# Antibody substitutions against a SAM domain

The target is the SAM domain of human sphingomyelin synthase-related protein 1.

Target sequence: WTTKHVAVWLKDEGFFEYVDILCNKHRLDGITLLTLTEYDLRSPPLEIKVLGDIKRLMLSVRKLQKI

Starting Fv, with VH and VL each numbered sequentially: VH: QVQLVQSGAEVKKPGASVKVSCKAFGYDFELYYIHWVRQAPGQGLEWVGWIRIFYDETRYAQKFQGRVTMTRDTSISTAYMELSRLRSDDTAVYYCARDVYSKYSDALDYWGQGTMVTVSS VL: DIQMTQSPSSVSASVGDRVTIACQASQSISSNLNWYQQRPGKAPQLLIYKASTLQSGVPSRFSGSGSGTDFTLTINSLQPEDFATYYCQQNKNRLVTFGGGTKLEIK

All structures, and all judgments of whether binding rises, falls or holds, are computed rather than measured.

## The VH loops and their surroundings

Design 1 makes VH Y32F and R52N. Predicted target engagement is reduced relative to the starting Fv, which remains the reference, the best design so far. VH Phe32 keeps the tyrosine's contact with target Lys11 and adds target Phe16. Short, neutral VH Asn52 loses the arginine's salt bridge to target Asp12, and VH Tyr101 stops resting against that aspartate. The lost charge pair is the likeliest cost.

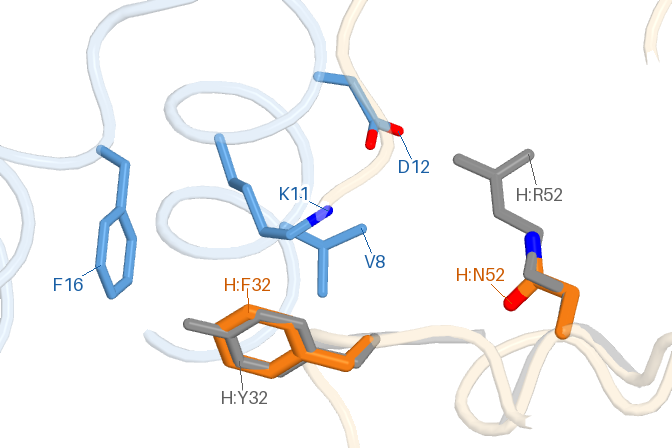
VH Y32F and R52N near target Val8, Lys11, Asp12 and Phe16, with old side chains gray, new ones orange and target residues blue. In every panel, a dashed line is a polar contact in that particular model; the text counts only contacts that most of the models share.

Design 2 pairs VH Y32F with VL S31N. In silico, its affinity improves over the reference. VH Phe32 again reaches target Phe16 as well as Lys11, while VL position 31 has no stable contact before or after. A ring without a hydroxyl may suit this nonpolar patch, though neither substitution is isolated. Both carry forward.

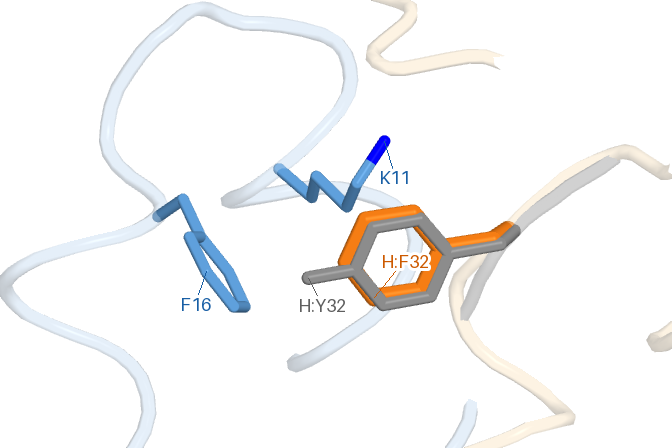
VH Y32F beside target Lys11 and Phe16.

Design 3 carries VH F32Y, VH K103R and VL R94K, which are predicted to undermine the interaction. The restored VH Tyr32 still meets target Lys11 and Phe16, VH Arg103 keeps the lysine's contacts, including the salt bridge to target Glu13, and VL position 94 stays off the target. Elsewhere, VH Val100 gains a backbone hydrogen bond to target Lys11, and VH Tyr101 loses its contact with target Asp12. These shifts do not clearly explain the decline.

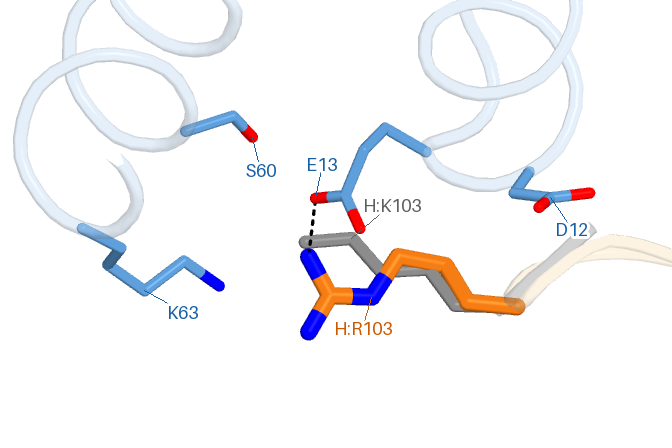
VH K103R with target Asp12, Glu13, Ser60 and Lys63.

Once VH Y33R and Y55R are made in design 4, the binder is expected to grip more loosely than the reference. VH Tyr55 grazes target His5 and Val8, whereas the arginine finds no lasting partner, and VH position 33 has none either way. VH Leu31 gains a backbone hydrogen bond to target Lys11, but VH Tyr101 leaves target Asp12. Extra positive charge may be unwelcome near the target's lysines.

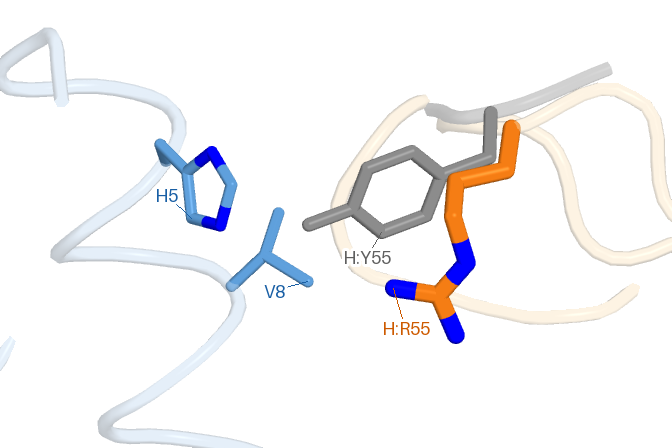
VH Y55R near target His5 and Val8.

In design 5, the complex with the VH E30D, T58I and S105E variant is predicted to hold more tightly than the reference. VH Glu30 brushes target Lys4 and Val8, and the shorter aspartate brushes only Lys4. VH positions 58 and 105 remain without stable contacts. The contacts do not explain the gain, although added negative charge could complement the site's basic residues at a distance. All three substitutions enter the reference.

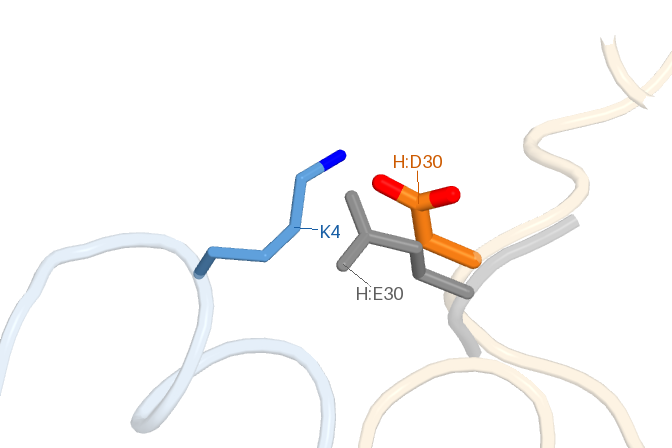
VH E30D beside target Lys4.

## CDR-H3 and the edges of the site

Design 6 makes VH V100N and A107I. Modelled engagement is comparable to the reference, which is retained. VH Val100 only skims target Lys11, whereas the polar asparagine hydrogen-bonds to it, and VH position 107 stays out of contact. VH Asp30 gains a salt bridge to target Lys4, while VH Ser102 loses its contact with target Asp12, so gains and losses may cancel.

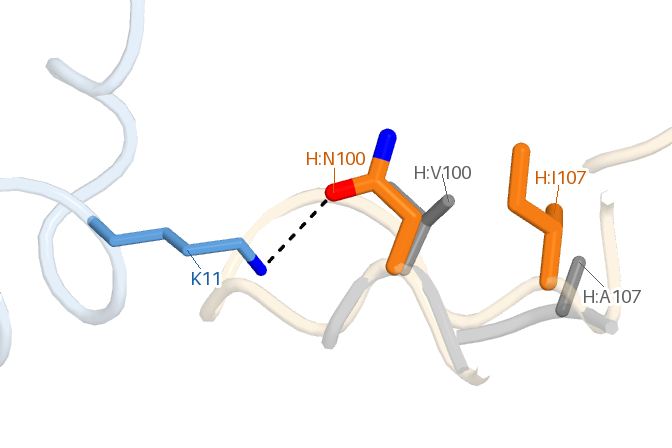
VH V100N and A107I with target Lys11.

Design 7 combines VH Y33W and A107I. Its computed affinity is on par with the reference, and neither substitution is kept. Neither position engages the target before or after, which may be why extra bulk is tolerated. Polar links appear elsewhere without evident benefit: VH Asp30 to target Lys4, VH Leu31 to target Lys11, and VH Tyr55 to target His5.

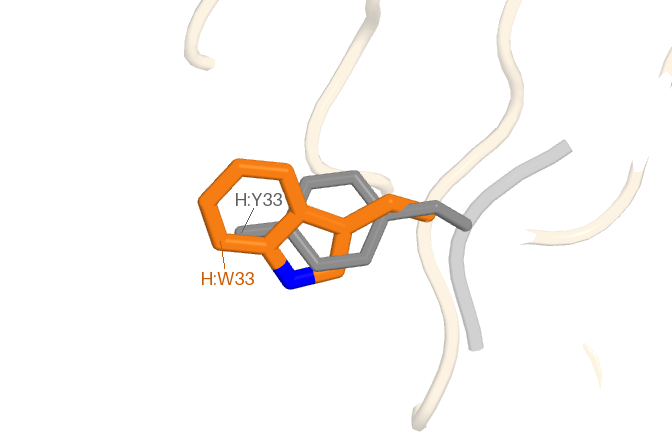
VH Y33W, with no target residue close enough to draw.

With VH D28E, VH I53H and VL N91L in design 8, the modelled interaction is severely undermined. VH Asp28 forms a salt bridge with target Lys4, but the longer glutamate merely grazes target Phe16, Val19 and Asn24. VH His53 newly leans on target Lys4, and VH Asp30 pairs with that lysine, while VL position 91 stays uninvolved. VH Arg52 also ends up near the like-charged target Lys11. Poorer charge placement plausibly contributes, though the blame cannot be apportioned.

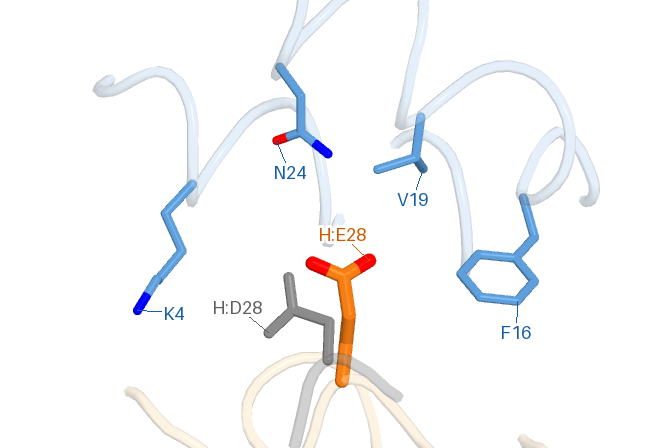
VH D28E with target Lys4, Phe16, Val19 and Asn24.

Once VH V100N and VL N32Y are made in design 9, the binder is expected to grip about as tightly as the reference. VH Asn100 replaces the valine's glancing contact with a backbone hydrogen bond to target Lys11, and VL position 32 has no steady partner in either form. Neither substitution carries forward.

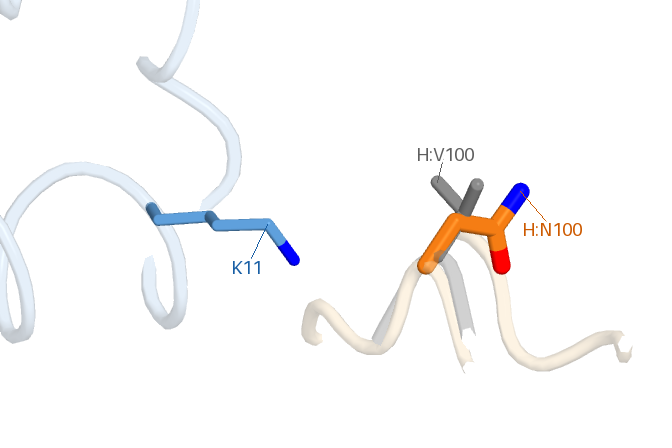
VH V100N beside target Lys11.

In design 10, the complex with the VH I34T and V100N variant is predicted to be about as tight as the reference, which stands. VH Asn100 repeats its backbone hydrogen bond to target Lys11, and VH position 34 stays off the target. VH Asp30 pairs with target Lys4, VH Tyr104 hydrogen-bonds to target Arg56, and VH Lys103 is no longer near target Lys63. These favorable-looking changes bring no predicted gain.

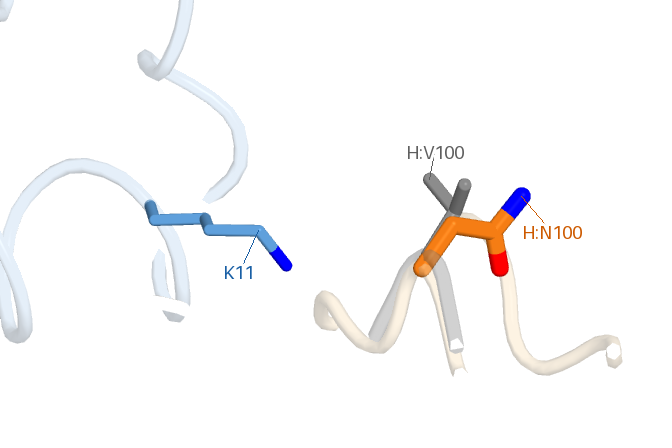
VH V100N and target Lys11.

## Residues facing target Lys4 and Asp12

Design 11 makes VH D30W and Y101V. Predicted engagement is greatly reduced relative to the reference. VH Trp30 covers target Lys4, Ala7 and Val8, where the aspartate only brushes Lys4, and VH Val101 preserves the backbone hydrogen bond to target Lys11. However, VH Asp28 loses its salt bridge to target Lys4, and VH Phe32 parts from target Lys11. The bulky indole may displace better interactions, or the missing tyrosine ring may matter.

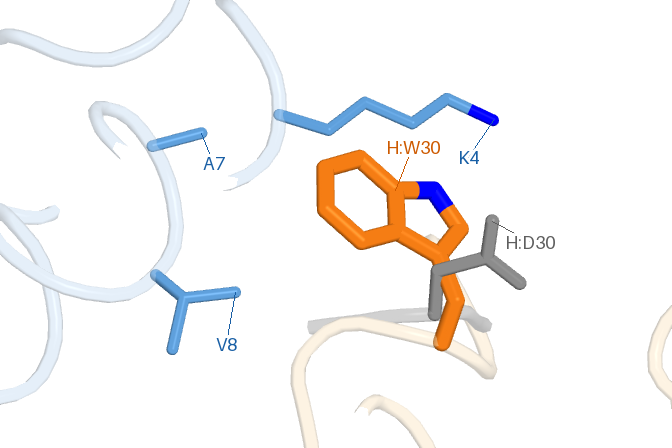
VH D30W with target Lys4, Ala7 and Val8.

Design 12 combines VH R52I and F54V. In silico, its affinity falls far below the reference. The binder cannot be placed reliably, so its new contacts are unknown. Isoleucine cannot reproduce the salt bridge from VH Arg52 to target Asp12, and valine is probably too small to replace VH Phe54 across target Lys4, His5 and Val8.

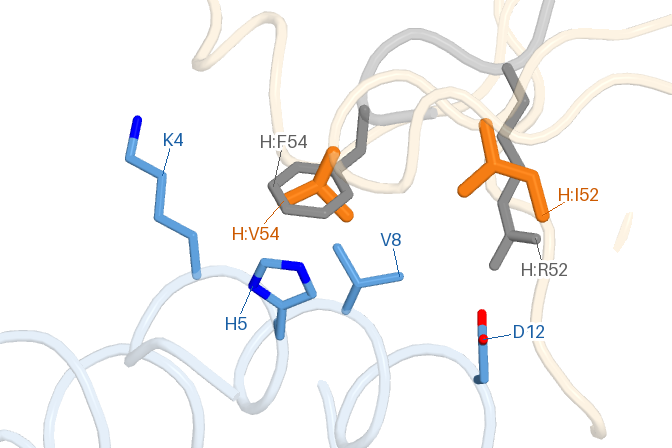
VH F54V and R52I with target Lys4, His5, Val8 and Asp12.

Due to VH R52N and S102T in design 13, the interaction is predicted to weaken sharply. In the reference, VH Arg52 pairs with target Asp12 and VH Ser102 rests against it, but the variant's binding geometry is too uncertain to read. Every design lacking VH Arg52 fares worse, suggesting that its salt bridge matters, although it is never replaced alone.

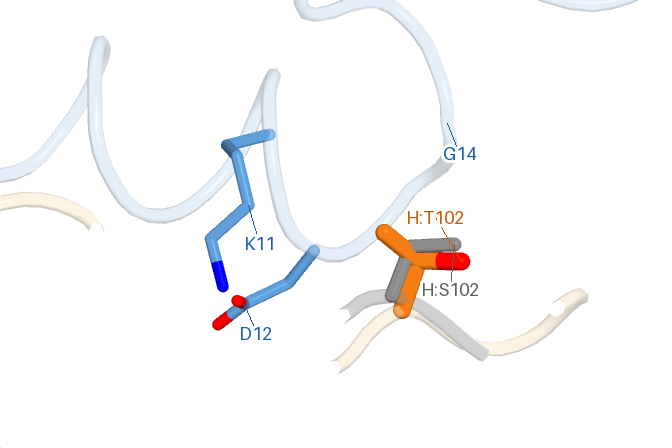
VH S102T near target Lys11, Asp12 and Gly14.

## Residues facing target Lys11 and Val8

Once VH V100N and D106S are made in design 14, the binder is expected to grip more tightly than the reference. VH Asn100 again turns a light touch on target Lys11 into a backbone hydrogen bond, while VH position 106 has no stable contact before or after. Since V100N brings no gain with its other partners, D106S or the pairing probably matters, perhaps through the shape of CDR-H3. Both substitutions carry forward.

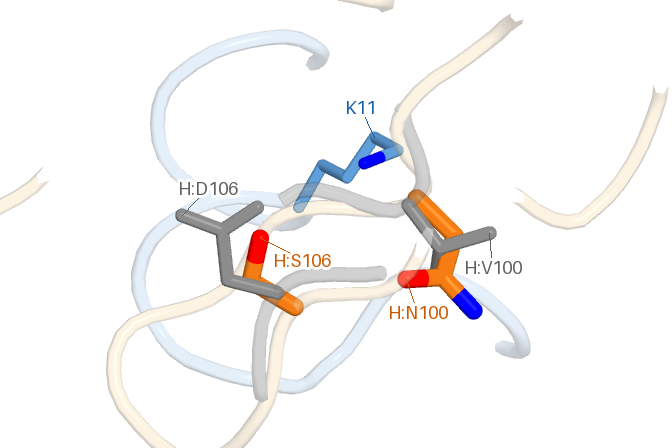
VH V100N and D106S with target Lys11.

In design 15, the complex with the VH F32Q and F54H variant is predicted to be far looser than the new reference. VH Gln32 contacts and hydrogen-bonds to target Lys11 but gives up target Phe16. VH His54 still lies against target Lys4, His5 and Val8, with a more polar ring. VH Leu31 gains contacts with target Lys11, and VH Asp30 with target Lys4, while VH Asn100 loses its hydrogen bond. Weaker hydrophobic packing is a plausible cause.

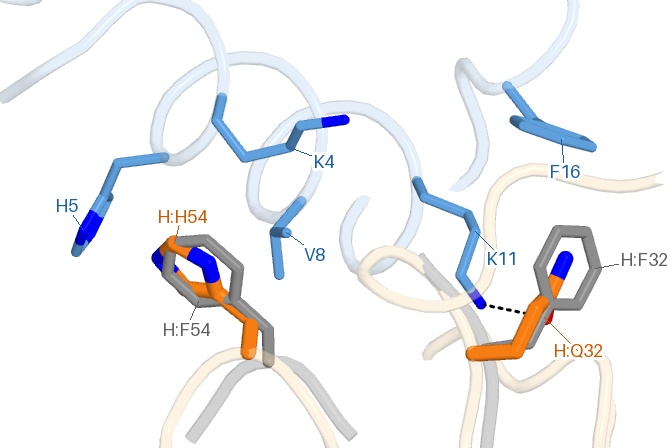
VH F54H and F32Q with target Lys4, His5, Val8, Lys11 and Phe16.

## The whole interface

Design 14 is the best overall, carrying VH E30D, Y32F, T58I, V100N, S105E and D106S, plus VL S31N. Its predicted binding is far better than the starting Fv's, with moderate confidence in the modelled interface.

Final sequence: VH: QVQLVQSGAEVKKPGASVKVSCKAFGYDFDLFYIHWVRQAPGQGLEWVGWIRIFYDEIRYAQKFQGRVTMTRDTSISTAYMELSRLRSDDTAVYYCARDNYSKYESALDYWGQGTMVTVSS VL: DIQMTQSPSSVSASVGDRVTIACQASQSISNNLNWYQQRPGKAPQLLIYKASTLQSGVPSRFSGSGSGTDFTLTINSLQPEDFATYYCQQNKNRLVTFGGGTKLEIK

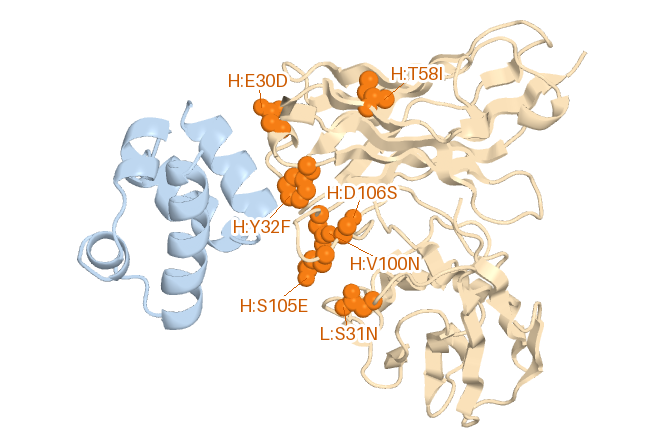
The final complex, with the target pale blue, the binder pale orange and side chains that differ from the start as orange spheres.

The predictions favor a hydrophobic patch flanked by matched charges, all supplied by VH. Nonpolar VH Leu31 covers target Ala7, Val8 and Phe16, aromatic VH Phe32 meets target Lys11 and Phe16, and VH Phe54 spans target Lys4, His5 and Val8. The charge pairs call for a short acid at VH 28 for target Lys4, arginine at VH 52 for target Asp12, and lysine at VH 103 for target Glu13. Backbone hydrogen bonds tie VH Asn100 and Tyr101 to target Lys11 and VH Lys103 to target Asp12, while VH Tyr104 rests on target Gly14. VH Asn100 shows a predicted benefit only alongside VH Ser106.

Because the substitutions come in groups, what to avoid is inferred: removing VH Arg52, placing small or polar residues at VH 32 and 54, lengthening VH Asp28, adding bulk at VH 30 while trimming VH Tyr101, and introducing arginines at VH 33 and 55. Added contacts alone do not ensure better predicted binding.